# Editing a nanobody against ribosome hibernation promoting factor

A histidine on the face of a helix, one turn from a pair of glutamates, marked the binding site. The target was ribosome hibernation promoting factor from Gammaproteobacteria, and the binder was a 126-residue nanobody. All structures and binding effects described here were computed, and none was measured.

Target sequence: MEFQITGQNIKITEALRHTVEEKCSKFEQYFDHINGIHVILKVQKFNQIAEATAKVNGAELHASAQEDDMYAAIDAMVEKMARQLTKYKEKLKQH

Starting nanobody: QVQLVESGGGLVQAGDSLRLSCAASGRTRSIIYTAWFRQAPGKEREFVAAIIRISGTPYYADSVRGRFTISKDNAKNTVNLRMNSLKSEDTAIYYCAALTRPTGPGYYREDEYDYWGQGTQVTVSS

Folding the sequences together gives this model.
Amino acid sequence: MEFQITGQNIKITEALRHTVEEKCSKFEQYFDHINGIHVILKVQKFNQIAEATAKVNGAELHASAQEDDMYAAIDAMVEKMARQLTKYKEKLKQH
Amino acid sequence: QVQLVESGGGLVQAGDSLRLSCAASGRTRSIIYTAWFRQAPGKEREFVAAIIRISGTPYYADSVRGRFTISKDNAKNTVNLRMNSLKSEDTAIYYCAALTRPTGPGYYREDEYDYWGQGTQVTVSS
Repeated sequence: MEFQITGQNIKITEALRHTVEEKCSKFEQYFDHINGIHVILKVQKFNQIAEATAKVNGAELHASAQEDDMYAAIDAMVEKMARQLTKYKEKLKQH
Repeated sequence: QVQLVESGGGLVQAGDSLRLSCAASGRTRSIIYTAWFRQAPGKEREFVAAIIRISGTPYYADSVRGRFTISKDNAKNTVNLRMNSLKSEDTAIYYCAALTRPTGPGYYREDEYDYWGQGTQVTVSS
């Protein structure tokens, strides 16, 4: 699995990187084979935005969250991605 | 839930290299960190190195920085500790441990770790 973090209008500090890595570790609990995860952290005006793309066989899953605080944005994005991974896993079981 | 089995310990001479392996089984996707701790006779158990599973970012105690390398092999569900330039001070029982919850900077604290192997002896003679 490949893991990447990109910053847009924000410096990716060691503290932010560590937080993202720990929080995104949950994704593999919801889906067996994730080929890659790319997280984008960005600042637009007063908004803190966290986005993630999870590449799996047959799909790319996307989640995004916007908050006043980047750590809150990361938490919200992680919860949204967890729901999408769970939903996609259940979709595959319908075969 | 998670089971860990260490291997690779043994008797070596100062200056030699040795590779420890930690094989994980069970709910291995729940692992956030895999770490090595060691305990020398008469001393408390101390942190050696950790690796975060998702990215492979390594962390080291100051006493081993530059000499030890922690790495993962996702295909085998193993974490390896390559120990170079071994010294008599490195003599200890080496334990593999797994942490399954976010801890922030707590990855070096043994009381954060939920699962432990039984240990493998490393002895470095002069």

Numbering ran sequentially along each chain, with no antibody scheme. In the starting model, CDR1 reached target His18, Glu22, Ser25 and Asp32. CDR2 met target Glu21, Glu22 and Glu28 and covered a nonpolar patch of Met1, Phe3 and Cys24, while the CDR3 backbone hydrogen-bonded to target His18 and Glu22. Every edit was on the binder, and each variant was built from and compared with the current lead, initially the starting design.

## Edits to His29, Asp30 and Phe59

Histidine in place of Arg29, aspartate in place of Ser30 and phenylalanine in place of Tyr59 were predicted to weaken binding. Position 29 lost its salt bridge to target Asp32, and binder Thr103 and Gly104 lost their backbone hydrogen bonds to the helix. New backbone bonds to target Gln29, and Phe59 resting against target His18, apparently did not compensate.

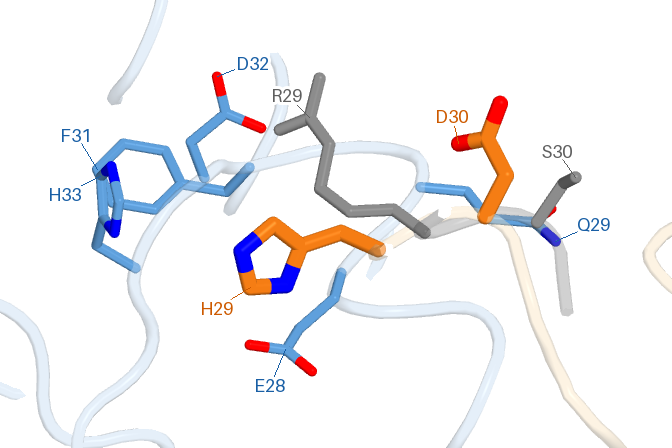
Histidine in place of Arg29 and aspartate in place of Ser30 near target Gln29 and Asp32, with old side chains gray, new ones orange and target residues blue. The close-ups each come from a single predicted structure, whose polar contacts are dashed; the text counts only contacts that most of the models share.

## Edits to Ala30, Ala55 and Met102

With alanine in place of Ser30, alanine in place of Ser55 and methionine in place of Pro102, the variant was superior by the score and became the current lead. Pro102 had only grazed target Glu22, whereas methionine lay along Glu22, Lys23 and Lys26, whose carbon stems can suit a flexible nonpolar partner. Ala55 stayed against target Phe3 and Glu21 but gave up serine's hydrogen bond to the latter. The added CDR3 packing was a plausible cause, though no variant isolated it.

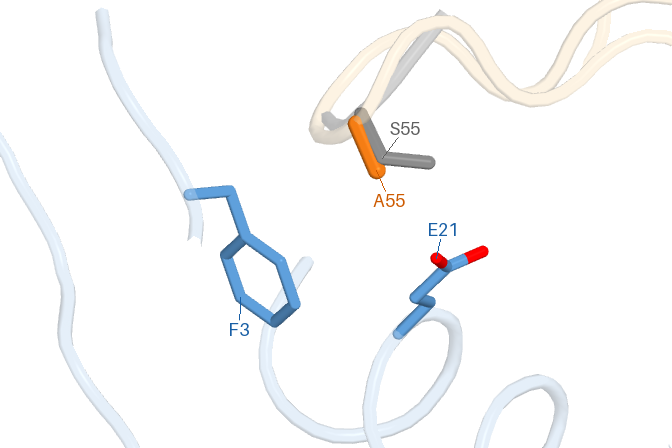
Alanine in place of Ser55, beside target Phe3 and Glu21.

## Edits to Asn29, Ser30 and Met54

Asparagine in place of Arg29, serine in place of Ala30 and methionine in place of Ile54 were predicted to impair binding greatly. The salt bridge to target Asp32 became a hydrogen bond. Met54 still covered the nonpolar patch but left target Glu21 and extended to Ser25, Glu28 and Ile37. Either the lost charge pair or a poorer fit at the patch could have been responsible.

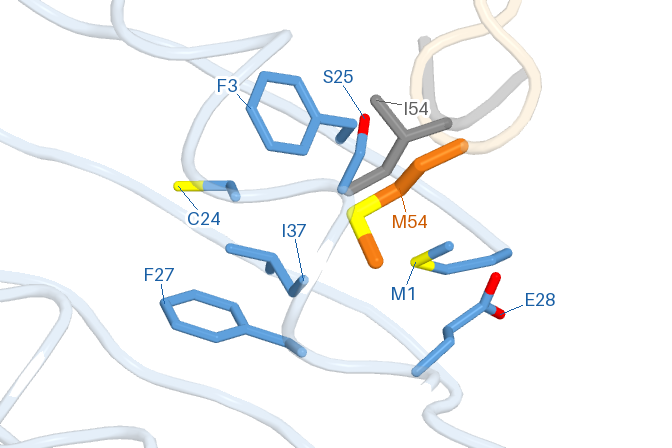
Methionine in place of Ile54, among target residues including Met1, Phe3, Cys24 and Ile37.

## Leucine in place of Ile52

Leucine in place of Ile52 was far inferior by the score. In CDR2, isoleucine had rested on target Glu21 and Glu22, and the variant could not be placed reliably on the target. Since the two side chains are isomers, the result suggested that shape mattered here, beyond size or hydrophobicity.

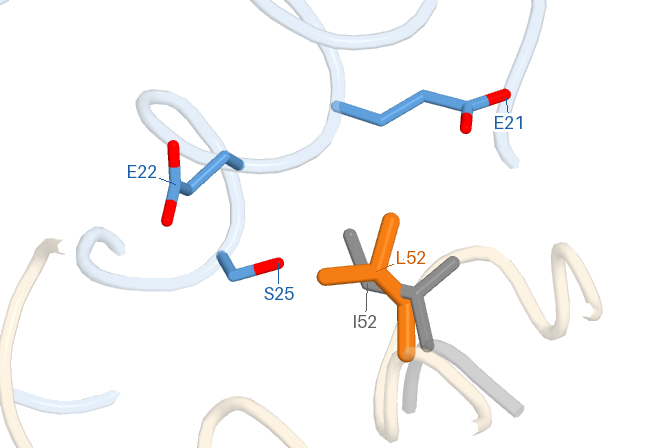
Leucine in place of Ile52, near target Glu21, Glu22 and Ser25.

## Edits to Val52, Lys53 and Val104

Valine in place of Ile52, lysine in place of Arg53 and valine in place of Gly104 were predicted to weaken binding sharply. No dependable complex emerged. In the current lead, these positions supplied packing on target Glu21 and Glu22, a salt bridge to Glu28 and backbone bonds to His18 and Glu22, respectively. Valine may have left a gap at 52 or crowded the loop at 104.

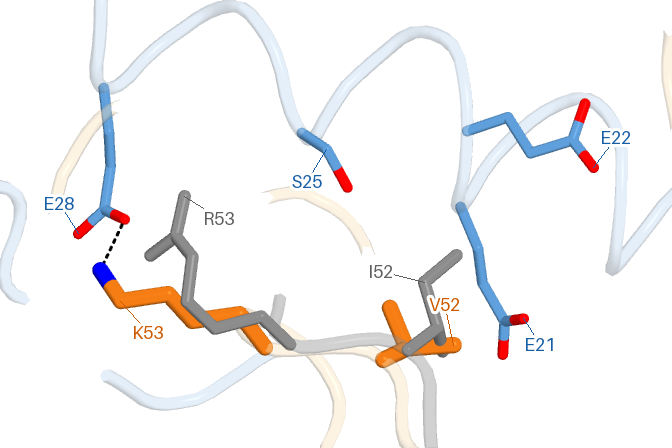
Valine in place of Ile52 and lysine in place of Arg53, with target Glu21, Glu22, Ser25 and Glu28.

## Edits to Leu29, Leu33 and Glu102

A variant carrying leucine in place of Arg29, leucine in place of Tyr33 and glutamate in place of Met102 was much inferior by the score. Its position on the target was uncertain. Leucine side chains could reproduce neither the salt bridge to target Asp32 nor tyrosine's hydrogen bonds to target His18 and Glu22. Glu102 might also have been repelled by target Glu22, despite the lysines nearby.

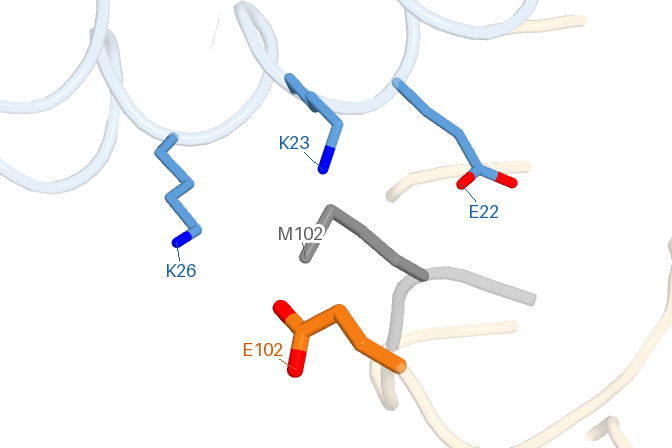
Glutamate in place of Met102, with the variant laid onto the earlier design's pose beside target Glu22, Lys23 and Lys26.

## Tryptophan in place of Tyr59

Tryptophan in place of Tyr59 was predicted to improve binding and was carried into the current lead. Both rings lay against target His18, and the broader indole probably covered the histidine better. The gain came even though binder Gly104 lost its backbone hydrogen bond to that same histidine.

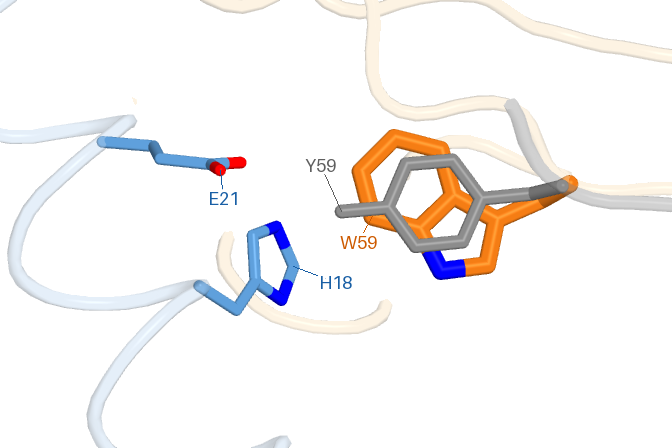
Tryptophan in place of Tyr59, next to target His18 and Glu21.

## Arginine in place of Gly104

Arginine in place of Gly104 was predicted to impair binding severely. Glycine had bonded to target Glu22 through its backbone, but arginine found no consistent partner, even on this acidic surface. Binder Thr103 also lost its bond to target Glu22, and binder Met102 left target Lys23. The loop seemed to need glycine's small size or backbone freedom to sit against the helix.

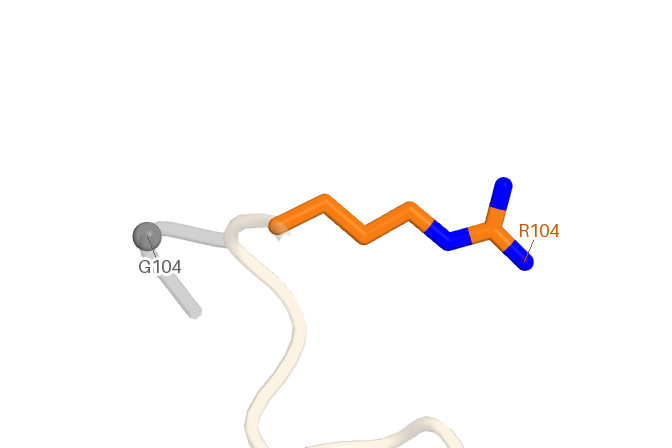
Arginine in place of Gly104, with the old binder laid onto the new pose and no target residue near enough to draw.

## Edits to Gly30, Leu33 and Val54

Glycine in place of Ala30, leucine in place of Tyr33 and valine in place of Ile54 left the design far inferior by the score. The modelled complex was too uncertain to interpret. Likely costs were tyrosine's hydrogen bonds and some of isoleucine's reach across target Met1, Phe3, Cys24 and Ile37. Ala30 had only brushed target Gln29, though glycine could have loosened CDR1.

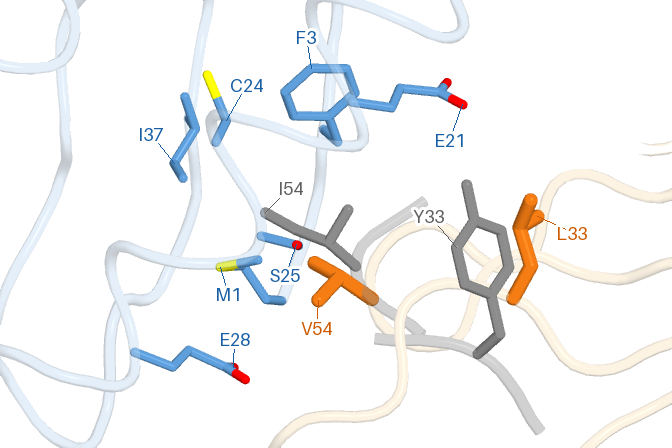
Valine in place of Ile54 and leucine in place of Tyr33, with target residues including Met1, Phe3, Glu21 and Cys24.

## Serine in place of Ile52

With serine in place of Ile52, binding was predicted to weaken greatly. The variant had no well-defined binding geometry. A small polar side chain presumably could not fill the space that isoleucine occupied against target Glu21 and Glu22, which agreed with the close fit implied by leucine.

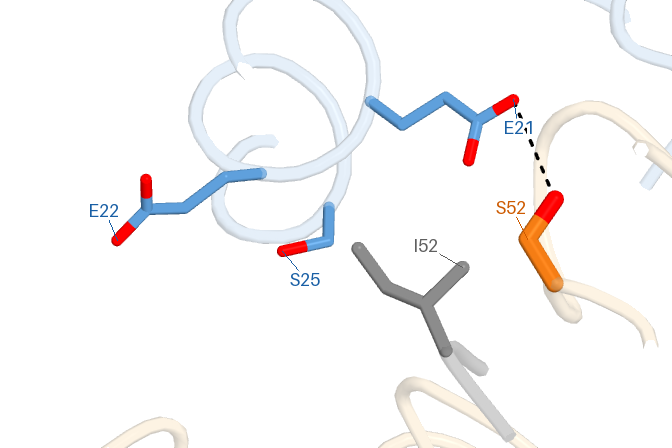
Serine in place of Ile52, near target Glu21, Glu22 and Ser25.

## Edits to Leu30, Lys33 and Val52

Leucine in place of Ala30, lysine in place of Tyr33 and valine in place of Ile52 were predicted to impair binding heavily. No trustworthy placement resulted. Lysine could in principle pair with target Glu22, but it lacked the ring that had lain against that residue. Shortening Ile52 may have removed further support from the same glutamate.

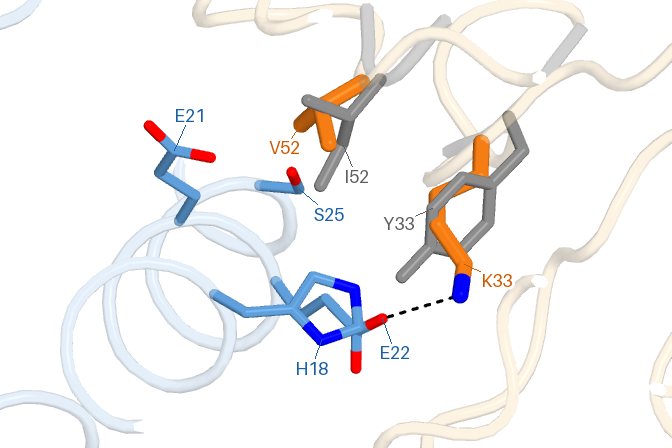
Lysine in place of Tyr33 and valine in place of Ile52, with target His18, Glu21, Glu22 and Ser25.

## Edits to His57, Asn104 and Ser107

The combination of histidine in place of Thr57, asparagine in place of Gly104 and serine in place of Tyr107 was far inferior by the score. The old residues had provided a hydrogen bond to target Glu21, a backbone bond to Glu22 and ring packing on His18, respectively. Without a reliable model of the new complex, the loss could not be traced to any one edit.

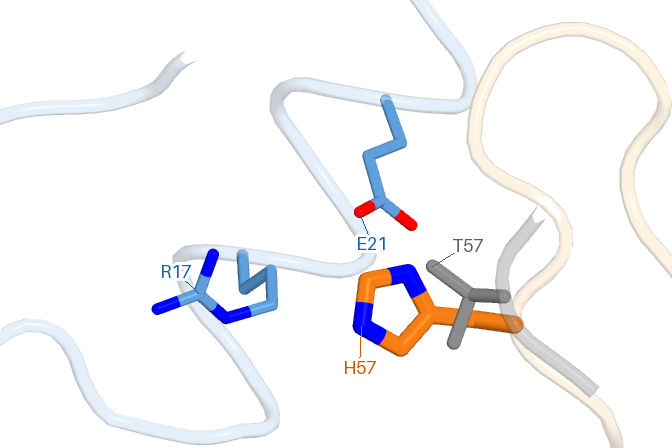
Histidine in place of Thr57, beside target Arg17 and Glu21.

## Edits to Val52, Thr53 and Ala103

Valine in place of Ile52, threonine in place of Arg53 and alanine in place of Thr103 were predicted to weaken binding drastically. The binder's placement was unresolved. Threonine could not keep the salt bridge to target Glu28, whereas alanine could in principle keep the backbone bond to target Glu22. The earlier single edits made position 52 a likely contributor.

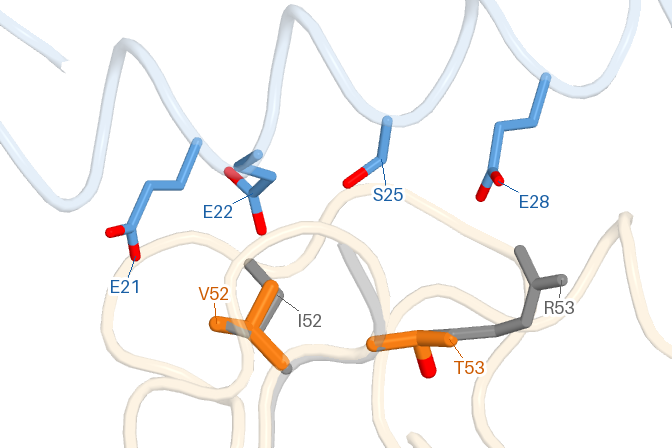
Valine in place of Ile52 and threonine in place of Arg53, with target Glu21, Glu22, Ser25 and Glu28.

## Serine in place of Ala55

Serine in place of Ala55 was predicted to leave binding about unchanged, and the current lead kept alanine. Packing on target Phe3 and Glu21 persisted, and the hydrogen bond to Glu21 returned. Elsewhere, binder Arg29 bonded to target His33 and binder Met102 reached target Lys26. Exposed hydrogen bonds often do little more than replace bonds to water, which may explain the tie.

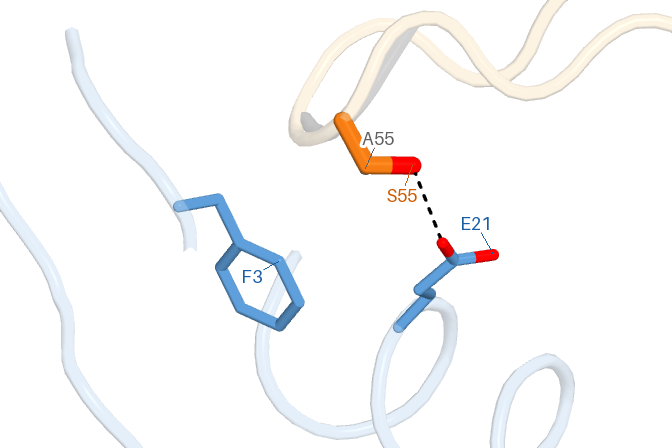
Serine in place of Ala55, beside target Phe3 and Glu21.

## Edits to Arg33, Leu105 and Arg107

Arginine in place of Tyr33, leucine in place of Pro105 and arginine in place of Tyr107 gave a variant much inferior by the score. Arg33 formed a salt bridge with target Glu22 and Arg107 hydrogen-bonded to target His18, while Leu105 had no stable partner. The tyrosines' packing disappeared, as did binder Thr103's backbone bond to target Glu22, and neighbouring nonpolar contacts shifted. Complementary charge appeared to be a poor substitute for the original fit.

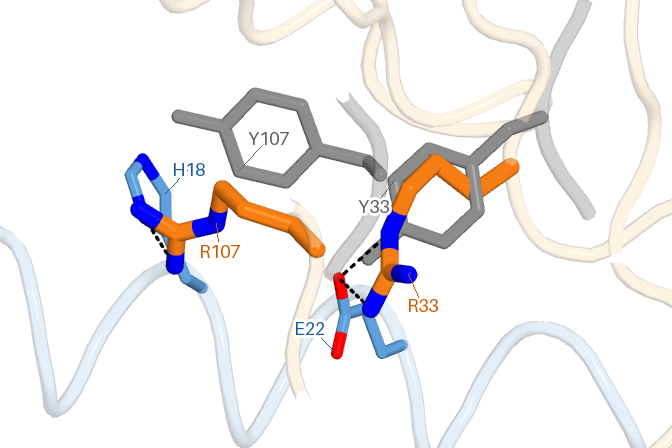
Arginine in place of both Tyr33 and Tyr107, with target His18 and Glu22.

## Edits to Lys53, Ser103 and Phe107

Lysine in place of Arg53, serine in place of Thr103 and phenylalanine in place of Tyr107 were predicted to strengthen binding, and all three entered the current lead. Ser103 kept the backbone bond to target Glu22, and Phe107 stayed against target His18 without a hydroxyl. However, Lys53 lost the salt bridge to target Glu28, and binder Arg29 came near the like charge of target Lys89. The contacts did not explain the gain.

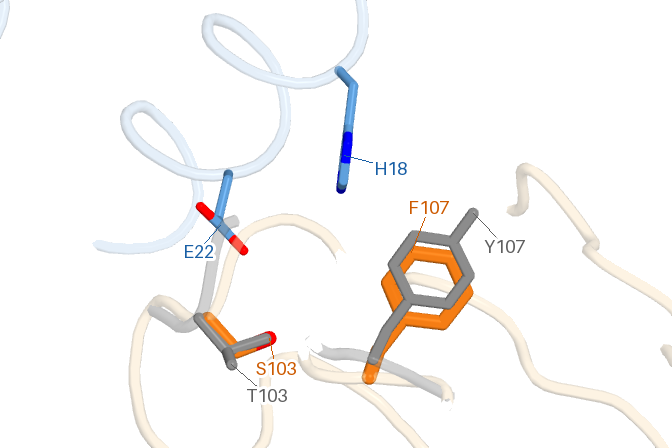
Serine in place of Thr103 and phenylalanine in place of Tyr107, with target His18 and Glu22.

## Edits to Gln29, Arg53 and Val55

With glutamine in place of Arg29, arginine in place of Lys53 and valine in place of Ala55, the design was far inferior by the score. It yielded no credible bound arrangement. Arg53 had been tolerated in earlier leads, so the likelier causes were the lost charge opposite target Asp32 or valine crowding target Phe3 and Glu21.

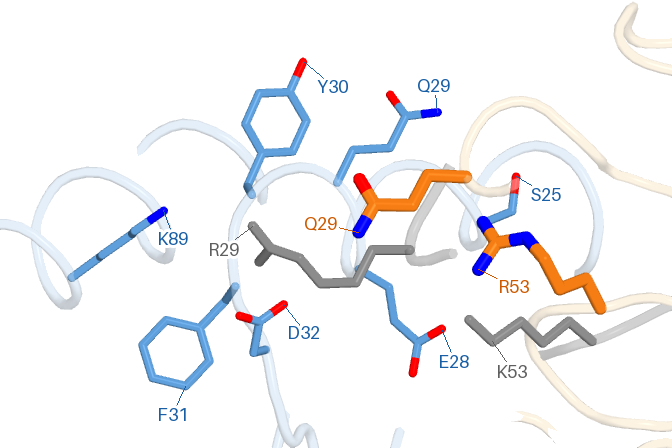
Glutamine in place of Arg29 and arginine in place of Lys53, with target residues including Glu28, Asp32 and Lys89.

## Edits to Lys29, Ser30 and Leu107

Lysine in place of Arg29, serine in place of Ala30 and leucine in place of Phe107 were predicted to impair binding. Lys29 preserved the salt bridge to target Asp32 and avoided target Lys89, while Ser30 lost only a glancing contact with target Gln29. Leu107 scarcely reached target His18, making the missing ring a reasonable suspect.

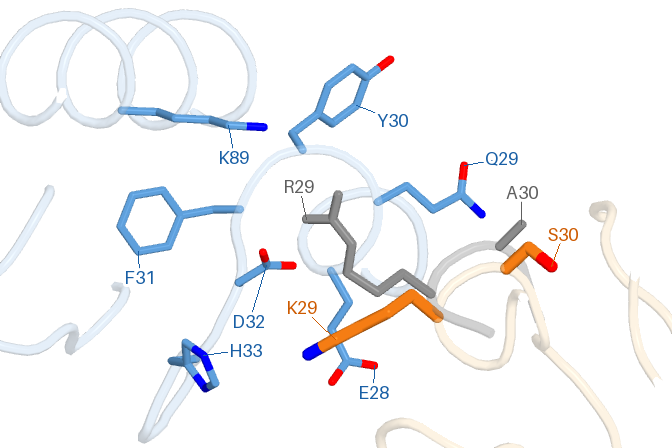
Lysine in place of Arg29 and serine in place of Ala30, with target residues including Gln29, Asp32 and Lys89.

## The resulting design

The best design overall was the variant that introduced Lys53, Ser103 and Phe107, on top of Ala30, Ala55, Met102 and Trp59. It was far superior to the start by the score, and its interface was modelled with confidence.

Its sequence: QVQLVESGGGLVQAGDSLRLSCAASGRTRAIIYTAWFRQAPGKEREFVAAIIKIAGTPWYADSVRGRFTISKDNAKNTVNLRMNSLKSEDTAIYYCAALTRMSGPGFYREDEYDYWGQGTQVTVSS

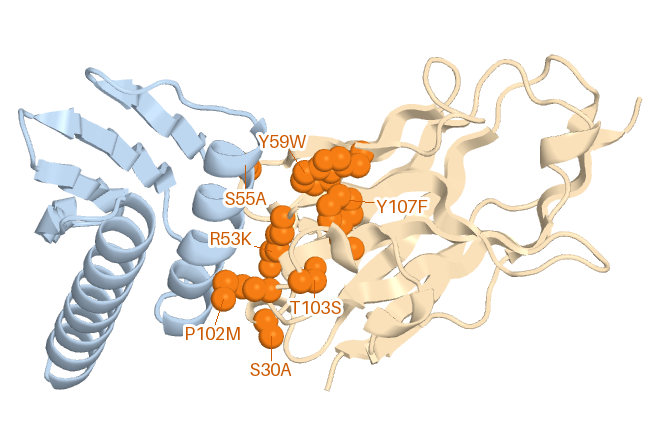
The whole complex, with the target pale blue, the binder pale orange and side chains that differ from the start as orange spheres.

## What the target wanted from a binder

The predictions favored a close fit around target His18, Glu21 and Glu22. On the binder, this meant isoleucine at 52, glycine at 104 and a CDR3 backbone free to bond to target Glu22. Binder Tyr33 and Thr57 supplied hydrogen bonds in every lead, although neither was edited alone. Aromatic rings at binder 59 and 107 suited target His18, with the clearest evidence for tryptophan at 59.

Around that core, the favored designs had Ile54 on the target's nonpolar patch, alanine or serine at 55, methionine at 102 along target Glu22 and Lys23, and a positive charge at 29 facing target Asp32. The salt bridge from position 53 appeared dispensable. The predictions argued against reshaping Ile52, adding a side chain at 104, or trading aromatic packing for charge simply because the site was acidic.